Interviewer: How does a small protein grip a strand surface where greasy side chains lie among threonines and charged groups? That is the problem posed by this target, a DUF2642 domain-containing protein from Dyadobacter.

The target sequence is: MSKRLVRISSTQLSAQLQSLVKQEITAVLNNGKTYFGTLASFNENSLVIEDTRSHPHTLVISELYEVVYDANSALNINS

The starting 68-residue minibinder is: EDEDDDDDDDDDDYILTFNKPNQYFYAGLIFKYAKRELGGASDKKVYKYIRKLSDKQKEAIIKAIEEE

Predicted starting complex, target first:
Amino acid sequence: MSKRLVRISSTQLSAQLQSLVKQEITAVLNNGKTYFGTLASFNENSLVIEDTRSHPHTLVISELYEVVYDANSALNINS
Amino acid sequence: EDEDDDDDDDDDDYILTFNKPNQYFYAGLIFKYAKRELGGASDKKVYKYIRKLSDKQKEAIIKAIEEE
Repeated sequence: MSKRLVRISSTQLSAQLQSLVKQEITAVLNNGKTYFGTLASFNENSLVIEDTRSHPHTLVISELYEVVYDANSALNINS
Repeated sequence: EDEDDDDDDDDDDYILTFNKPNQYFYAGLIFKYAKRELGGASDKKVYKYIRKLSDKQKEAIIKAIEEE
């Protein structure tokens, strides 16, 4: 199984959101919906993800199943 | 003037639904792969393309991404 993707549970998310600001993330909701975009901002209860059309979406952290990011994209530029 | 389906995409075009946990982990990478496959098409077209992929096709894309 690939170790390229890093999974962050909703309970550990608040500690890591600061490092994820302005990075591309995938937010996975408990109902199975998945938002891909850039983390714009957050607080203790919610986060704002900007979709690929630059529209902000406020997601309630308690409704998130997990957040996933690509460690390779966050660390360097790969061709 | 170009109009991009303004009435339809504020809620639905930016969400992907997967039946398997290992697929939704790759949602961002699948999006980037599909955008490259479509020659840099609009994001709406890319989401529409991804929504029409079968599970078999999604797994093939995931495999290609993992082998990079």

Designer: It has to cover nonpolar surface without stranding polar groups away from water. All structures and outcomes here are computed from modelled interfaces, not measured.

Interviewer: What happens with Y26H, in the binder's first helix?

Designer: Y26 rests against target L5. With histidine, predicted affinity is about level, so the starting sequence remains the working design. H26 also meets L5, which suggests that either ring can supply this contact.

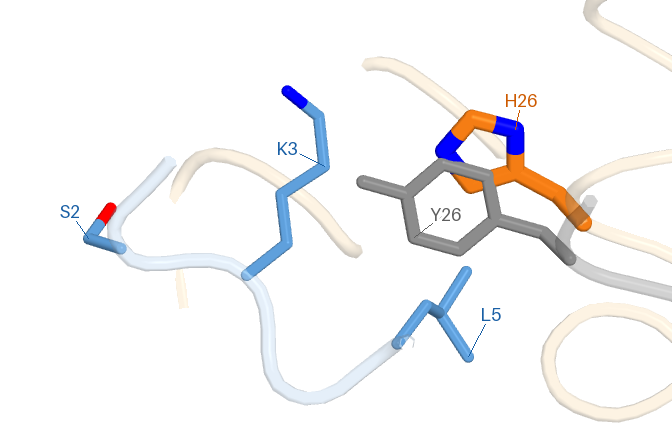
Y26H beside target S2, K3 and L5, with the old side chain gray, the new one orange and target residues blue. Throughout, dashed lines are the polar contacts of just the one model drawn; the text follows the consensus of the predictions, so the two can differ.

Interviewer: And its neighbour, F25L?

Designer: F25 lies against target L5, R7 and V68. The modelled interaction hardly changes, and phenylalanine stays. Leucine keeps R7 and V68 but misses L5, so the ring's extra reach appears dispensable.

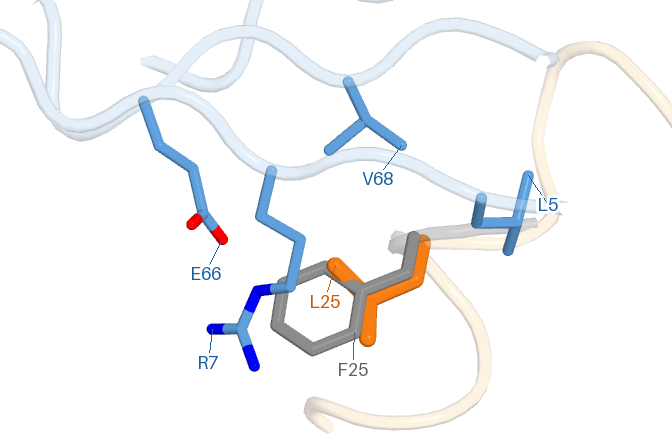
F25L with target L5, R7, E66 and V68.

Interviewer: What about A27H, in the same helix?

Designer: A27 only grazes target T26 and T34. Predicted affinity rises, and this candidate becomes the working design. Histidine fits against target T26, T34, Y35 and F36, with hydrogen bonds to the side chain and backbone of T34. It probably fills space that alanine leaves empty while satisfying the polar groups it covers.

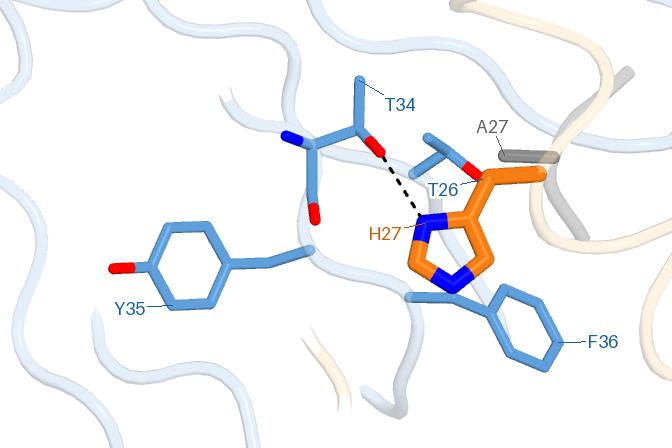
A27H with target T26, T34, Y35 and F36.

Interviewer: How does Y47F fare, in the second helix?

Designer: Y47 has only marginal contact with target F36 and T52. Predicted affinity falls sharply, so tyrosine is retained. The candidate cannot be placed reliably on the target. Tyrosine's hydroxyl might support the binder's own fold, but the interface contacts do not explain so large a loss.

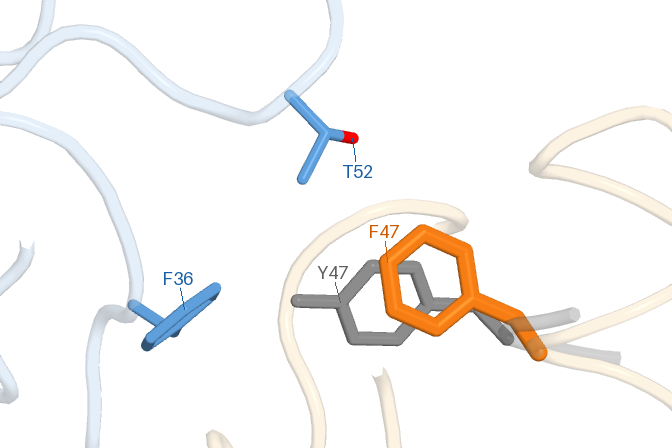
Y47F near target F36 and T52.

Interviewer: What does the combination Y24R/F31Y/D43P do?

Designer: In the first helix, Y24 touches target V28, G32 and T34, and F31 touches target F36 and T52. D43, in the second, hydrogen-bonds to that T52. The modelled interaction gets stronger, and all three substitutions carry forward.

R24 keeps G32 and T34, Y31 keeps the phenylalanine's partners, and P43 sits against target T52 and R53 without the hydrogen bond. The backbone of binder G28 also bonds to target T26, as in the starting model. Proline may steady its end of the helix, though no substitution can be credited alone.

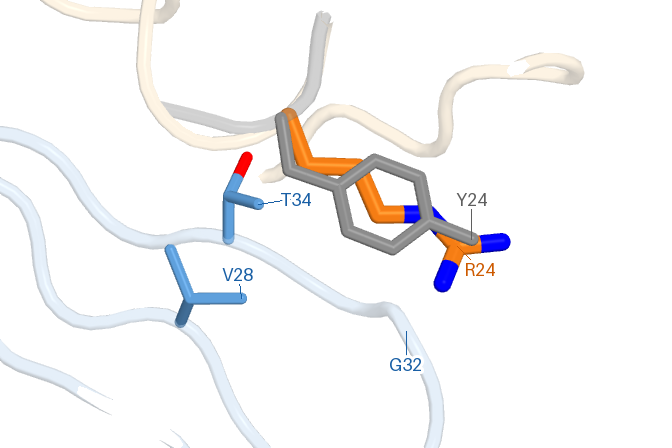
Y24R with target V28, G32 and T34.

Interviewer: And Y14L/Y26I/I65D?

Designer: Y14, in the loop before the first helix, brushes target T34 and D51. Y26 meets target L5, and I65, in the third helix, meets target R4. The modelled interaction gets far weaker, and the candidate is dropped. No dependable bound arrangement emerges. Losing aromatic surface or putting a charge in place of isoleucine could be responsible.

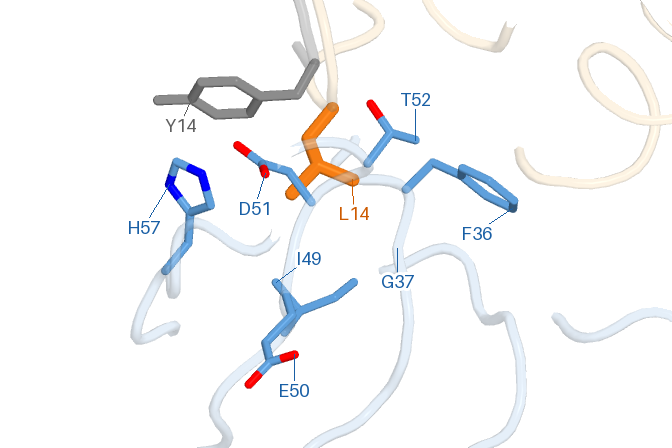
Y14L with target F36, G37, I49, E50, D51, T52 and H57.

Interviewer: What comes of G28P?

Designer: G28 is the first-helix residue whose backbone hydrogen-bonds to target T26. Predicted affinity drops steeply, so glycine stays. This candidate has no convincing placement. Proline lacks an amide hydrogen and adds a ring, so it probably distorts the helix and crowds a spot where the two proteins come very close.

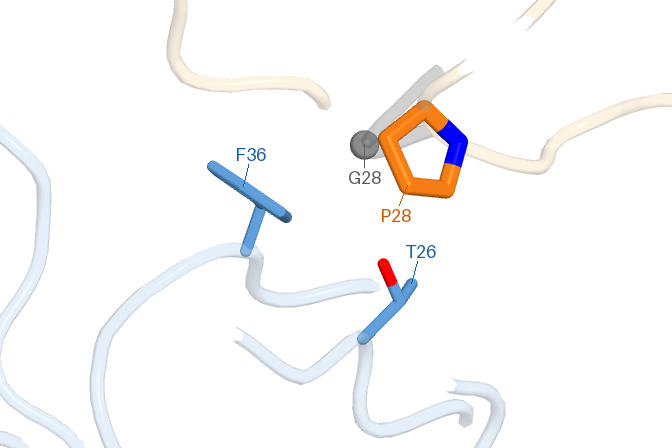
G28P near target T26 and F36.

Interviewer: How about D11P/D12S/R24W/F25A?

Designer: In the loop, D11 skims target R53 and D12 has no lasting partner. R24 touches target G32 and T34, while F25 covers target L5, R7 and V68. Predicted affinity rises, making this the working design.

P11 now leans on target H55, S12 remains free, W24 adds target V28, and A25 keeps only V68. Binder D9 gains a salt bridge to target R53 and a hydrogen bond to H55, which binder Y14 also reaches. A better seated loop is a plausible cause, but the substitutions are not separated here.

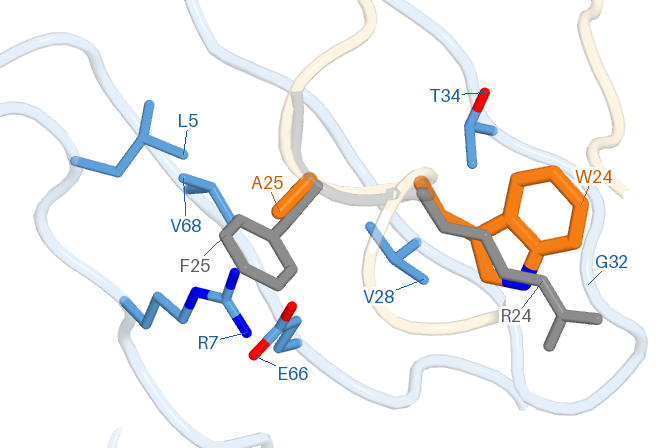
F25A and R24W with target L5, R7, V28, G32, T34, E66 and V68.

Interviewer: What if that loop takes P11K?

Designer: P11 rests on target H55. The modelled interaction weakens, and proline is kept. Lysine finds no steady partner, binder D9 and Y14 lose their hydrogen bond and packing with H55, and binder I15 leaves target H57, although binder H27 gains target T26. Proline's rigidity seems to position its neighbours as well as its own ring.

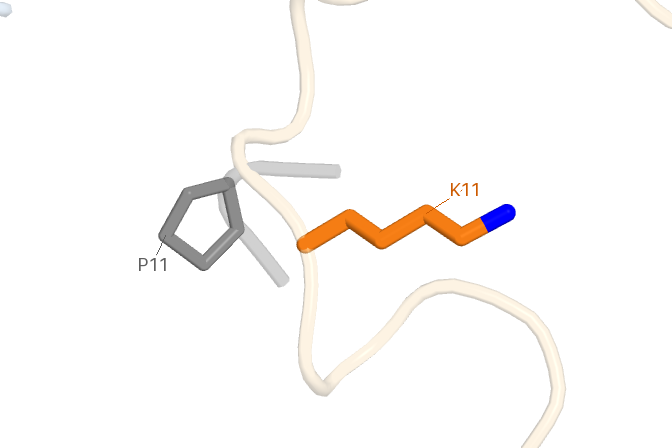
P11K, with the old binder laid onto the new pose and no target residue close enough to draw.

Interviewer: What follows from D10L/L29F/K32A/E66D?

Designer: D10 grazes target H55. In the first helix, L29 meets target L5 and D70, and K32 forms a salt bridge with target E24. Binder E66, in the third, hydrogen-bonds to target S2. Predicted affinity falls a long way, leaving the working design unchanged. The complex is too uncertain to show contacts. Alanine cannot make the salt bridge, which may matter, but any of these substitutions could contribute.

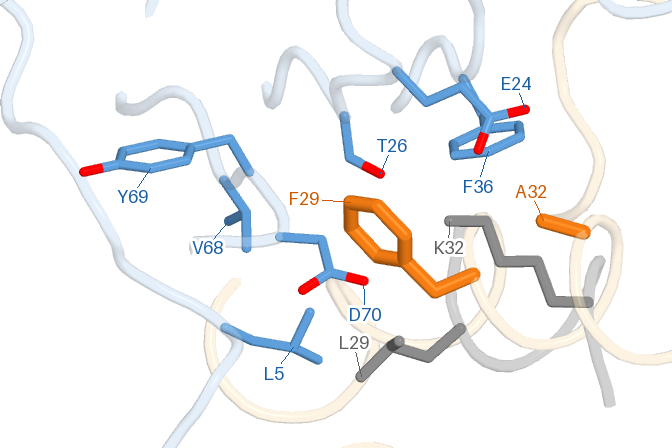
L29F and K32A with target L5, E24, T26, F36, V68, Y69 and D70.

Interviewer: And W24R?

Designer: W24 lies across target V28, G32 and T34. Predicted affinity goes up, and arginine returns to the working design. It touches the same residues, so contacts alone do not explain the gain. Its flexible stem and charged tip may suit a partly exposed site. The earlier group of substitutions may therefore have helped despite its tryptophan.

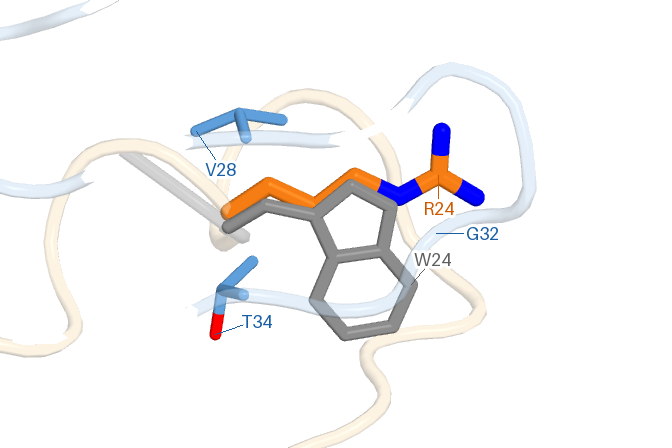
W24R with target V28, G32 and T34.

Interviewer: How does L29M/R36W/I65V turn out?

Designer: L29 contacts target L5 and D70, R36 in the same helix has no steady partner, and I65 just reaches target R4. The modelled interaction gets weaker, so none is adopted. M29 keeps L5 but trades D70 for R4, W36 finds nothing to hold, and V65 still only skims R4. Leucine's branched shape may fit better than methionine, though that is not isolated.

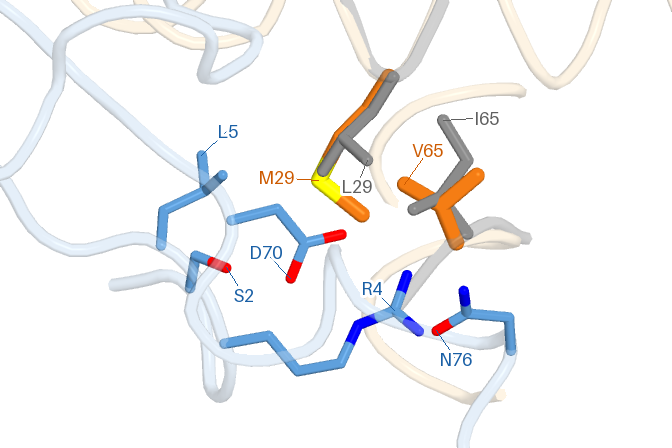
L29M and I65V with target S2, R4, L5, D70 and N76.

Interviewer: What about D9E/I15L/A25S/L29F?

Designer: D9 pairs with target R53 and touches H55, while I15 lies against target K33, Y35 and H57. A25 meets target V68, and L29 meets target L5 and D70. There is a large fall in predicted affinity, and the candidate is set aside.

E9 has no lasting contact, L15 exchanges H57 for target T34, S25 hydrogen-bonds to target E66, and F29 keeps leucine's partners. Binder P11 and Y14 both leave H55, and binder E66 loses its bond to target S2. Even conservative substitutions may unseat the loop, and new contacts from binder H27 and K32 apparently cannot compensate.

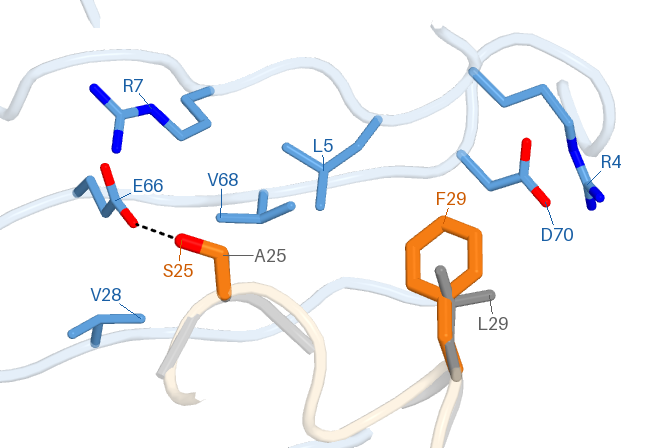
A25S and L29F with target R4, L5, R7, V28, E66, V68 and D70.

Interviewer: And Y14K/I15F/E66W?

Designer: Y14 nestles against target D51, R53 and H55, I15 against target K33, Y35 and H57, and binder E66 bonds to target S2. The modelled interaction is much weaker, so the working design stands. K14 brings a positive charge close to R53, F15 misses H57, and W66 touches target M1 instead of S2. Binder F18 also leaves target T34. Charge repulsion is a likely contributor, alongside the lost packing.

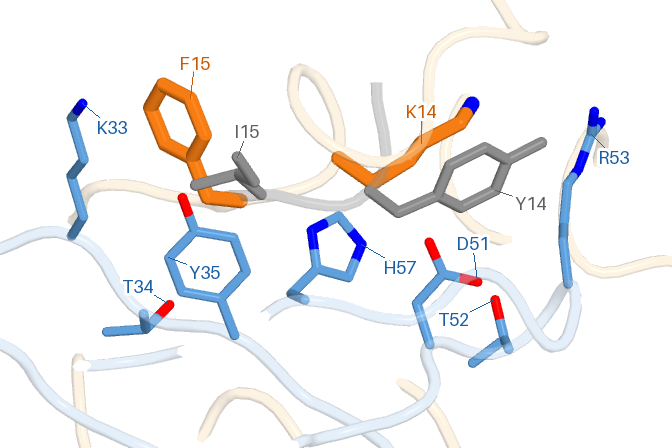
Y14K and I15F with target K33, T34, Y35, D51, T52, R53 and H57.

Interviewer: What does D9N/Y14W/E66L do?

Designer: D9 supplies the salt bridge to target R53, Y14 covers target D51, R53 and H55, and binder E66 holds target S2. Predicted affinity falls heavily, and nothing carries forward. N9 and L66 have no steady partners, while W14 shifts onto target Y35, I49, D51 and H57. Binder D13 picks up R53, but binder P11 and I15 lose H55 and H57, respectively. The missing charge or the larger ring may pull the loop out of position.

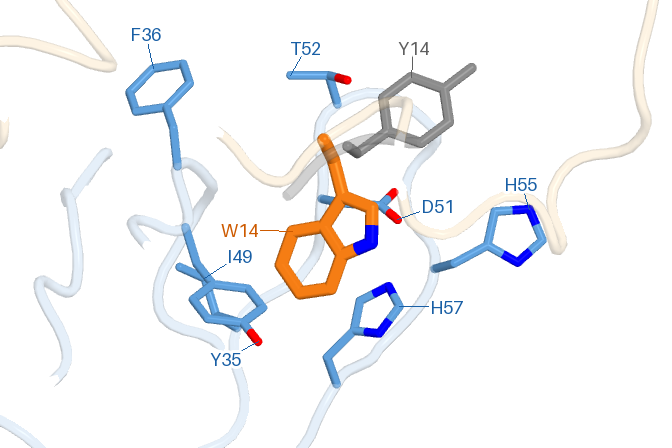
Y14W with target Y35, F36, I49, D51, T52, H55 and H57.

Interviewer: How about A25H/Y31A/E66D/E68D?

Designer: A25 touches target V68, Y31 spans target F36 and T52, binder E66 bonds to target S2, and the terminal E68 pairs with target R4. The modelled interaction weakens, so the candidate is not kept. H25 adds target R7, A31 loses T52, D66 retains S2, and D68 moves its salt bridge to target K3. Binder K32 gains one with target D70. Removing the ring at position 31 may outweigh those gains.

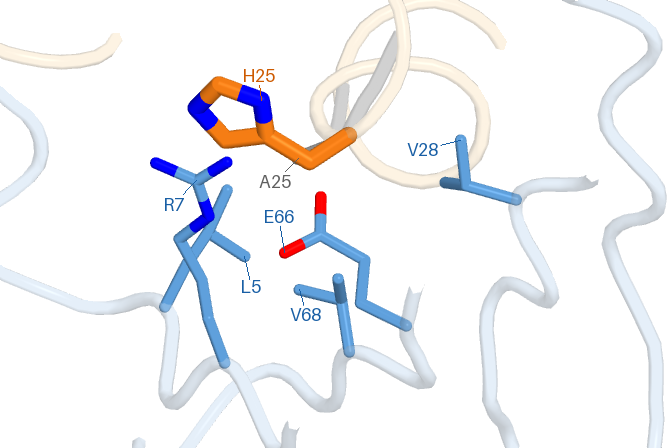
A25H with target L5, R7, V28, E66 and V68.

Interviewer: And E1G/L16M/K58L?

Designer: Neither E1, at the chain's start, nor K58, in the third helix, has a steady target contact. L16, in the loop, hydrogen-bonds through its backbone to target T34. Predicted affinity rises, and all three enter the working design. M16 keeps those bonds, G1 and L58 gain no partners, and binder F18 loses T34. The contacts do not account for the improvement, which might arise within the binder itself.

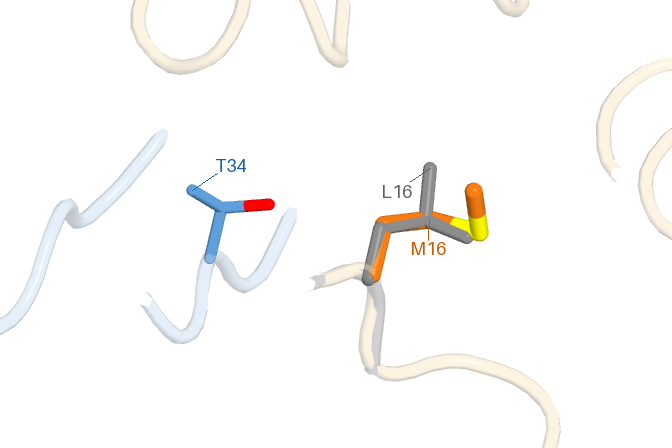
L16M with target T34.

Interviewer: Which design comes out best overall?

Designer: That last candidate, with a confidently modelled interface and predicted affinity far above the start. It carries E1G/D11P/D12S/L16M/Y24R/F25A/A27H/F31Y/D43P/K58L.

Its sequence is: GDEDDDDDDDPSDYIMTFNKPNQRAYHGLIYKYAKRELGGASPKKVYKYIRKLSDKQLEAIIKAIEEE

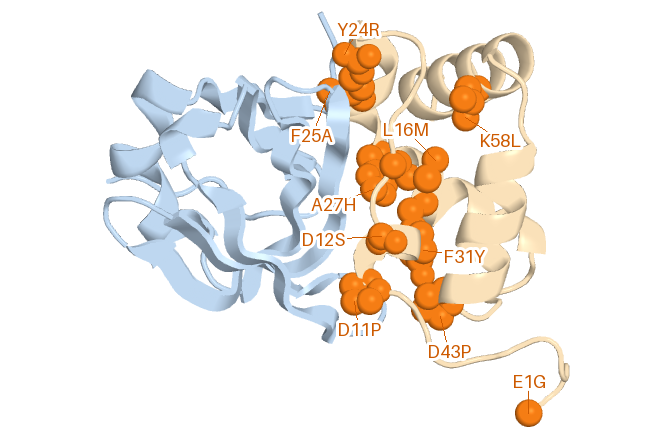
The whole final complex, with the target pale blue, the binder pale orange and side chains that differ from the start as orange spheres.

Interviewer: So what does this target want from a binder?

Designer: The predictions favor a helix lying close against the strands, with histidine at binder position 27 bonding to target T34, glycine at 28 beside target T26, and arginine over tryptophan at 24. Less directly, they support leucine at 29, an aromatic ring at 31 and lysine at 32 facing target E24. Position 25 appears not to need a large side chain.

In the loop, they favor proline at 11 against target H55 and, from grouped substitutions, aspartate at 9 for target R53, tyrosine at 14 and isoleucine at 15. Position 16 holds target T34 through its backbone, while binder E66 and E68 reach target S2 and R4.

They argue against proline at 28, lysine at 11 and removing the hydroxyl of binder Y47. Also best avoided are combinations that put a positive charge beside target R53 or draw the loop away from target H55 and H57.